Nanobody edits at the surface of an Actinomycetes UTRA domain-containing protein

Target sequence: MIPESWREHRRDDDNELLGYIDELDGRFQARTLFGFPLGKAGDETIAEHLLDSLGLSYLAERWLLTIDGRDDPITVQIAETNPEVVTLRSVDYGYEGDYGTPFTLVVPASPSQLRPERPIA

Starting nanobody (VHH) sequence: QVKLEESGGGLVQAGGSLRLSCAASGRTDSILLMGWFRQTPGKERELVAAINWRSGRPHYADSVKGRFTISRDNAKSTVYLQMNSLKPEDTAVYYCAAFLSIDQDFYWGPGTQVTVSS

Structure prediction before any mutation:
Amino acid sequence: MIPESWREHRRDDDNELLGYIDELDGRFQARTLFGFPLGKAGDETIAEHLLDSLGLSYLAERWLLTIDGRDDPITVQIAETNPEVVTLRSVDYGYEGDYGTPFTLVVPASPSQLRPERPIA
Amino acid sequence: QVKLEESGGGLVQAGGSLRLSCAASGRTDSILLMGWFRQTPGKERELVAAINWRSGRPHYADSVKGRFTISRDNAKSTVYLQMNSLKPEDTAVYYCAAFLSIDQDFYWGPGTQVTVSS
């Protein structure tokens, strides 16, 4: 469940829910629809503008899912998200299960279990 | 890492125009956003404009809407800020910024001074 203390942040022109703003001790953390922290906690206006500028494009990025019993994470895409769960689908040809195998995580998803795929430096 | 290099700042009279450029080099294939922030002494940095690198959709601070235009050239990993109808309150150091990873902070350029005289 999305914490009640997290403020919804919506785009002004179409009222689209983009994510949340989480305040702690005067610092503000932008968060995705499934609670993953966007950027670093800091100034409120920067957190709001990050959500406005990024929109929902983070949903189209690739993510890495860690599951029990497997050393390597699985490359996934976000299929669906609501305040209670996020549904992922495998897009990893190296995963022993079928391409498109669904996974479900409780929201907010743990950063240790679901994290953005990063390009090789 | 990404390296950001700004150009185009300077001194201009109120009502004038300047065009800022910022070229990114390094890990440019992962850019999600690019844009500009500005800072005056004693204040925190504030967003001026940003562009979603994938979609090309711009976002502007209210104080610059209708006067500033952000644009991009993905092939050159370069973002531009056309600043028209400049006002003395636009005087600031302008920092190019890039957002590459959802879980990290912005990368920043060294900044370029824009001074608008009345």

The site on this UTRA domain-containing protein spans a largely helical stretch from target I46 to E61, the nearby W63, the F36 to K40 loop and a segment from P116 onward, along with the charged R11 and D13. Both chains are numbered sequentially, with no antibody numbering scheme. All structures and outcomes here are computed, and none has been confirmed by experiment.

In the starting design, binder L33 in CDR1 rests on target S53 and L54. In CDR2, binder N52 hydrogen bonds to the backbone of those residues and to target S57, while binder R54 pairs with target E61. In CDR3, binder I102 lies against a hydrophobic patch of target F36, L38, Y58, W63 and P116. Each variant is made from and compared with the current lead, the best design up to that point.

The first variant, L33F+I102F, gives a large predicted loss. Both edits put an aromatic ring in place of a branched aliphatic side chain, one facing target S53 and L54 and the other facing the hydrophobic patch. The variant cannot be placed reliably on the target, so its contacts are unknown and neither edit can be singled out.

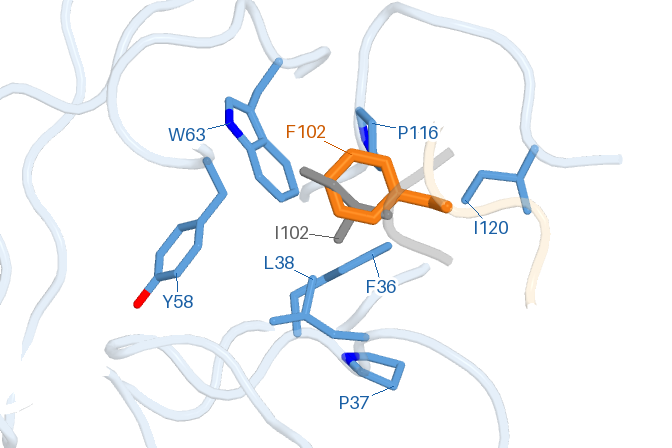
Binder I102F near target F36, L38, Y58, W63 and P116, with the old side chain in gray, the new one in orange and target residues in blue. Each close-up shows one of several predicted models, with close polar atoms joined by dashes; a bond that most other predictions lack is treated as absent in the text.

L33F alone is predicted to bind far worse. The leucine's contact with target S53 and L54 gives way to a complex too uncertain to interpret. A ring may be hard to accommodate among the neighboring side chains of this design.

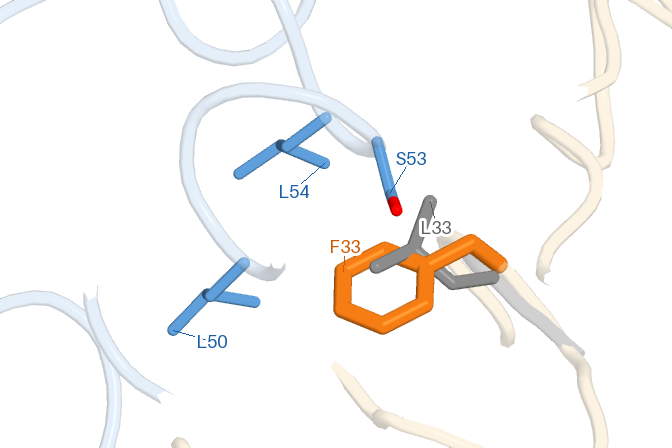
Binder L33F laid onto the earlier design's pose, beside target L50, S53 and L54.

With L33E+R57S, the nanobody is much less likely to bind, by the model. Glutamate brings a charge to where binder L33 meets the nonpolar target L54, and serine cannot reproduce the salt bridge from binder R57 to target D13. Either could be costly, but no dependable pose emerges to tell them apart.

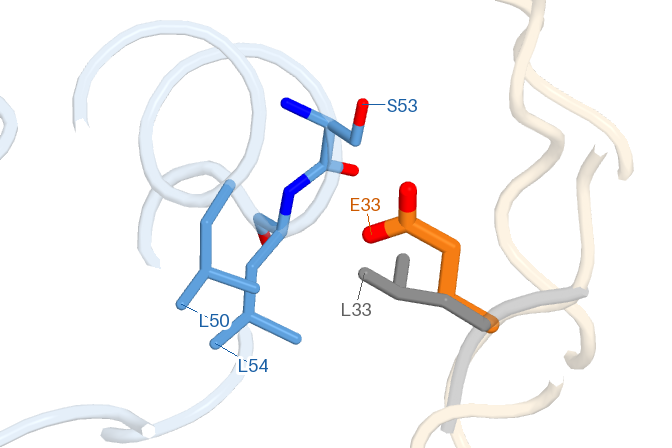
Binder L33E superimposed on the earlier design's pose, with target L50, S53 and L54.

S101W is predicted to boost binding and becomes the current lead. The serine in CDR3 has no consistent partner, whereas the tryptophan lies against target L38, Y58, E61, W63, P116 and P119 and hydrogen bonds to the backbone of target E117. The indole probably suits this patch because it offers both a broad nonpolar face and a hydrogen bond donor. The pose shifts, leaving binder I102 along target P116 to P119. Binder L32 loses target E61, binder R57 stops resting on target R11, and binder N52 gives up its bond to the backbone of target S53.

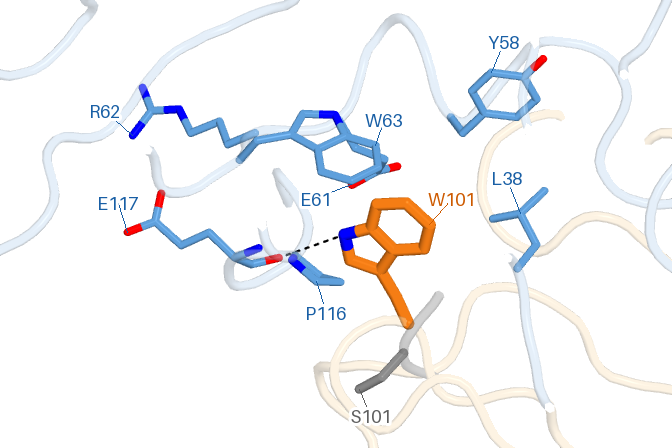
Binder S101W among target L38, Y58, E61, W63, P116 and E117.

Repeating L33F+I102F with W101 in place brings a large predicted loss. Binder F33 adds target L50 to the leucine's partners, and binder F102 covers the same target stretch as the isoleucine. Binder F99 reaches target L54 and binder D105 gains a salt bridge to target K40, while binder S30 leaves target P119. These contacts do not explain the loss.

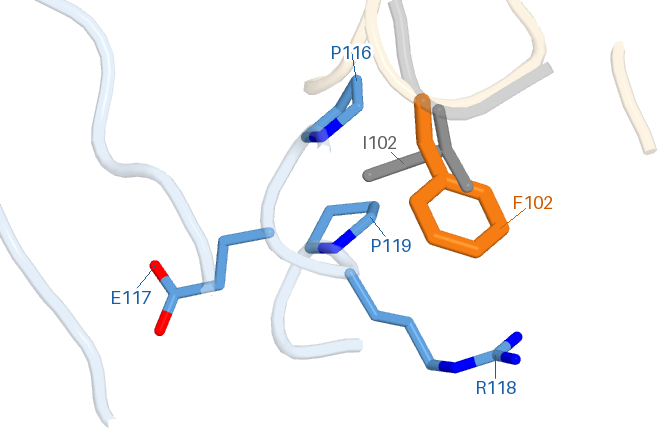
Binder I102F beside target P116, E117, R118 and P119.

N52Y+H59Y is predicted to diminish binding sharply. In the current lead, binder N52 hydrogen bonds to target S57 and binder H59 leans on target D52. The variant has no trustworthy placement. Tyrosines may be too bulky where CDR2 meets the helix, though their separate effects are unknown.

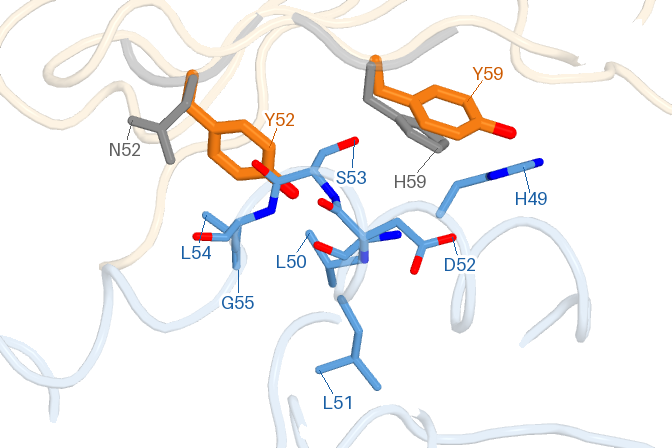
Binder N52Y+H59Y laid onto the earlier design's pose, along target H49 to G55.

The variant R54G+Q104G is predicted to bind much worse. Binder position 54 loses its salt bridge with target E61. Binder position 104 still hydrogen bonds to the backbone of target G39, but no longer lies against target L38 and P116. Some starting contacts return elsewhere and others disappear. The missing side chains, perhaps together with the looseness glycine brings to loops, are a plausible cause.

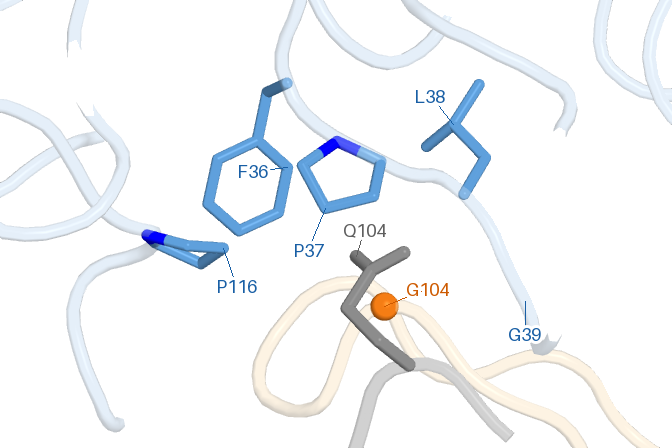
Binder Q104G near target F36, P37, L38, G39 and P116.

A large predicted loss follows W101F+F106K. Phenylalanine keeps most of the tryptophan's partners, but loses target P119 and has no donor for the bond to target E117. Binder F106 covers the nonpolar target I46 and L50, whereas the lysine only grazes I46. Both edits thin the CDR3 interface, and either may be responsible.

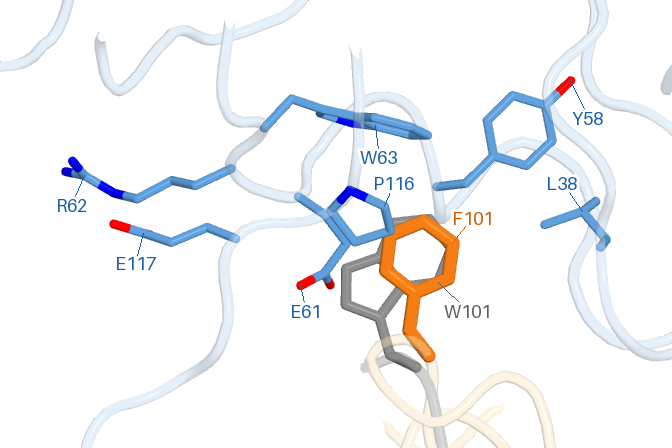
Binder W101F among target L38, Y58, E61, W63, P116 and E117.

L33F by itself, now on the lead carrying W101, makes binding far less likely, by the model. The leucine sits on target S53 and L54, while the phenylalanine variant finds no well-defined position. W101 is evidently not enough to make the ring acceptable.

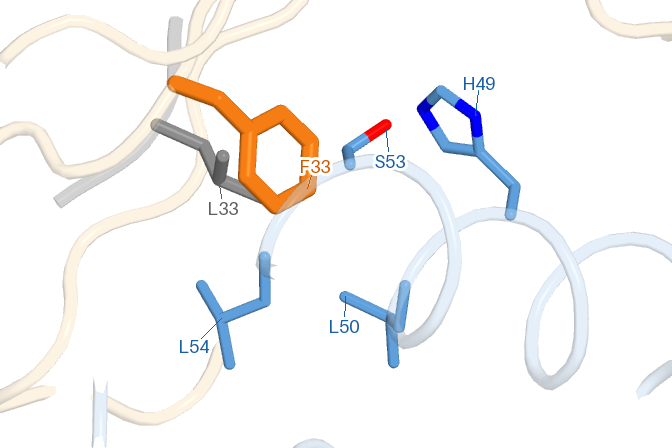
Binder L33F with target H49, L50, S53 and L54.

The single edit I102K is predicted to diminish binding greatly. Isoleucine runs along target P116, E117, R118 and P119, but lysine merely brushes E117, without forming a salt bridge. Binder S30 and Q104 also lose their contacts with target P119 and P116, respectively. Despite its charged residues, this stretch seems to want a nonpolar partner for its proline rings and side-chain carbons.

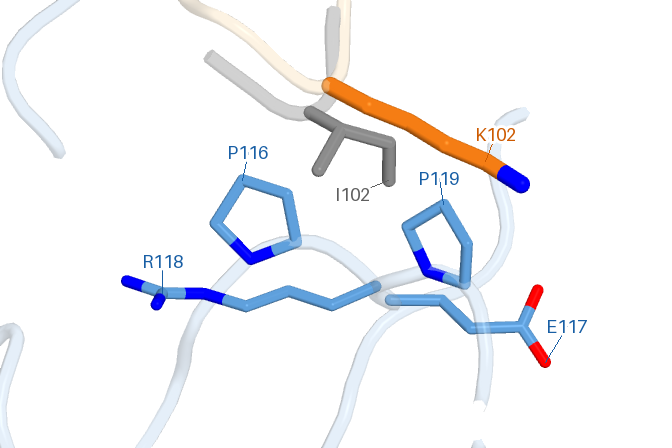
Binder I102K next to target P116 to P119.

N52G is predicted to bind far worse. The hydrogen bond to target S57 disappears, glycine finds no lasting contact, and binder L33 comes off target L54. Salt bridges from binder R57 to target D13 and binder D105 to target K40 appear but do not compensate. This isolated edit suggests that the asparagine helps hold CDR2 against the helix.

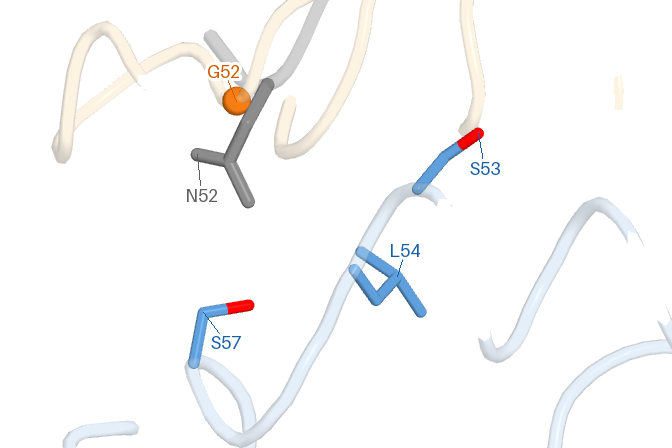
Binder N52G facing target S53, L54 and S57.

F99S+D105K produces a large predicted loss. The first edit removes a ring from target G39 and L50, and the second puts a positive charge where the binder meets target K40. Lost packing and charge repulsion are reasonable guesses, but the modelled complex is too uncertain to check them.

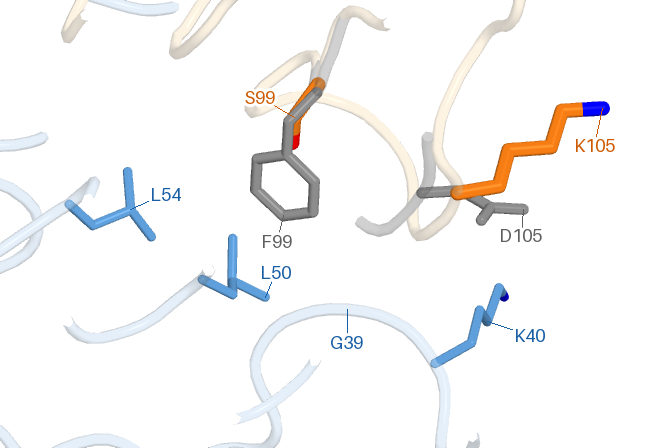
Binder F99S+D105K overlaid on the earlier design's pose, with target G39, K40, L50 and L54.

A50T+I102L gives a predicted gain, and both edits join W101 in the current lead. Binder A50 hardly reaches target S53, whereas threonine sits against it and adds a hydrogen bond. Binder L102 keeps the isoleucine's partners, target P116 to P119, although binder S30 loses P119. The new hydroxyl is an appealing explanation, but leucine may also fit better, and no variant separates the two.

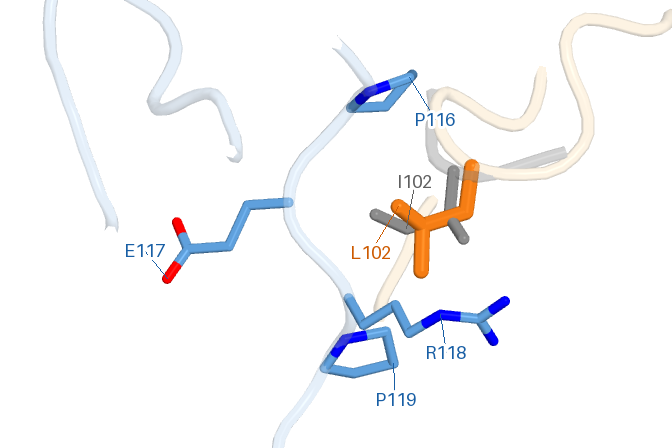
Binder I102L along target P116, E117, R118 and P119.

By the model, N52G+R57Y is much less likely to bind. Binder position 52 again loses its hydrogen bond to target S57, and binder L33 again leaves target L54. Tyrosine removes the positive charge of binder R57 from the vicinity of target R11, but only skims target H49. The earlier result for N52G suggests that the glycine could account for the loss alone.

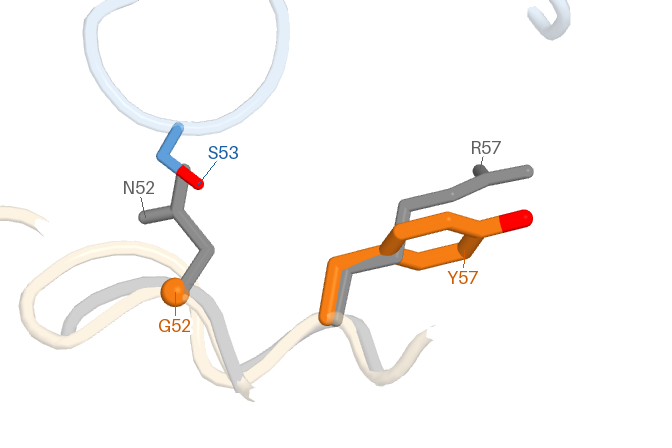
Binder N52G+R57Y near target S53, with the old binder laid onto the new pose.

L32G+L33F+L102F is predicted to bind better and becomes the current lead. Binder L32 rests on target L54, which the glycine scarcely touches. Binder F33 spans target L50, S53 and L54, and binder F102 keeps the contact with target P116 to P119. Binder N52 gains hydrogen bonds to the backbone of target S53 and L54, and binder R54 settles against target S57. In exchange, binder F37 leaves target I46 and binder Q104 loses a backbone bond to target K40.

The same pair of phenylalanines gives a large predicted loss when the binder has L32 and A50. Removing the leucine side chain may let the ring at position 33 settle, but T50 also differs from those variants, so the credit cannot go to G32 alone.

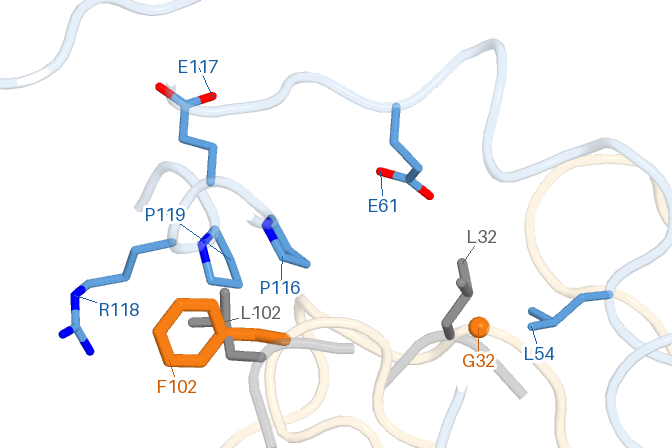
Binder L32G+L102F with target L54, E61 and P116 to P119.

G32S+R57K is predicted to bind worse. The serine makes only glancing contact with target L54 and E61. The lysine keeps the salt bridge to target D13 and stays near the like charge of target R11, but lacks the arginine's packing against it. Binder R54 also leaves target S57, and binder Q104 leaves target F36. The cost could come from losing either glycine's compactness or arginine's flat guanidinium group.

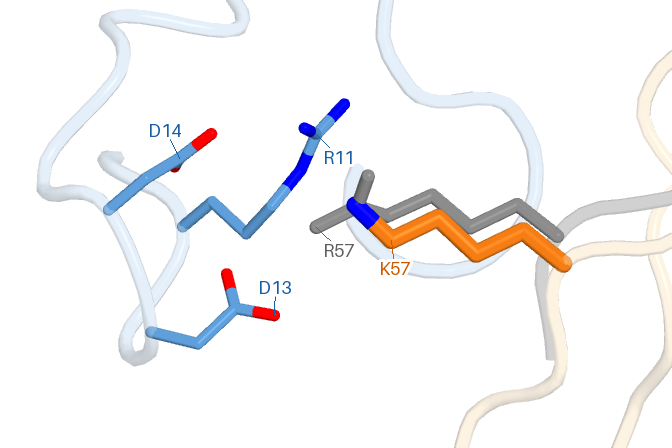
Binder R57K near target R11, D13 and D14.

F33L+F102R+D105S leads to a large predicted loss. Binder L33 no longer reaches target L50, and binder S105 gives up the salt bridge to target K40. Binder R102 hydrogen bonds to the backbone of target E117 but loses target P116, recalling the lysine tried at this position. Contacts from binder D29 to target P119 and binder R54 to target S57 and A60 also vanish. Any of the edits may contribute, and none is kept.

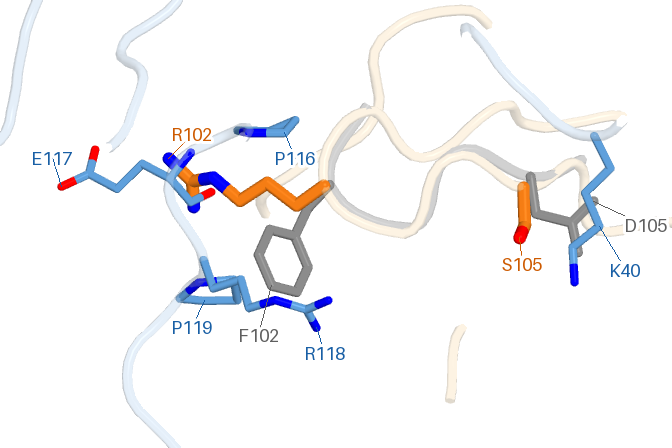
Binder F102R+D105S with target K40 and P116 to P119.

The best design overall carries L32G+L33F+A50T+S101W+I102F. It is predicted to bind far better than the starting nanobody, and its interface is modelled with confidence.

Final sequence: QVKLEESGGGLVQAGGSLRLSCAASGRTDSIGFMGWFRQTPGKERELVATINWRSGRPHYADSVKGRFTISRDNAKSTVYLQMNSLKPEDTAVYYCAAFLWFDQDFYWGPGTQVTVSS

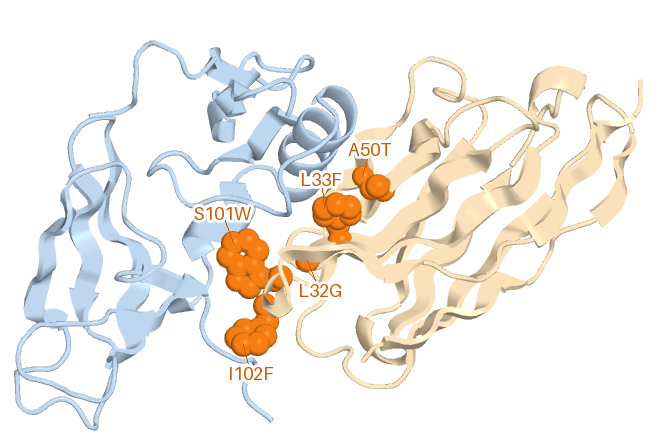
The whole final complex, with the target in pale blue, the binder in pale orange and the side chains that differ from the start as orange spheres.

Against this target, the predictions favor a CDR3 rich in large nonpolar side chains. The clearest case is tryptophan at binder position 101, on the patch around target L38, Y58, W63 and P116. Binder position 102 does best with a hydrophobic residue along target P116 to P119, whether isoleucine, leucine or, in the final setting, phenylalanine. Binder F99 and F106 cover target L50, Q104 meets the loop at target G39, and D105 pairs with target K40, although the evidence for these comes only from combined edits.

Along the helix, the predictions favor compact hydrogen bonding residues, above all binder N52 at target S57, accompanied by binder T50 at target S53. Binder R54 and R57 supply salt bridges to target E61 and D13. Binder position 33 prefers leucine in the starting surroundings, and phenylalanine features in a predicted gain only alongside G32, T50, W101 and F102, so these are best carried together. The predictions argue against a positive charge at binder position 102, glycine at 52, polar replacements for the CDR3 rings, and judging an edit by its added contacts without regard to its neighbors.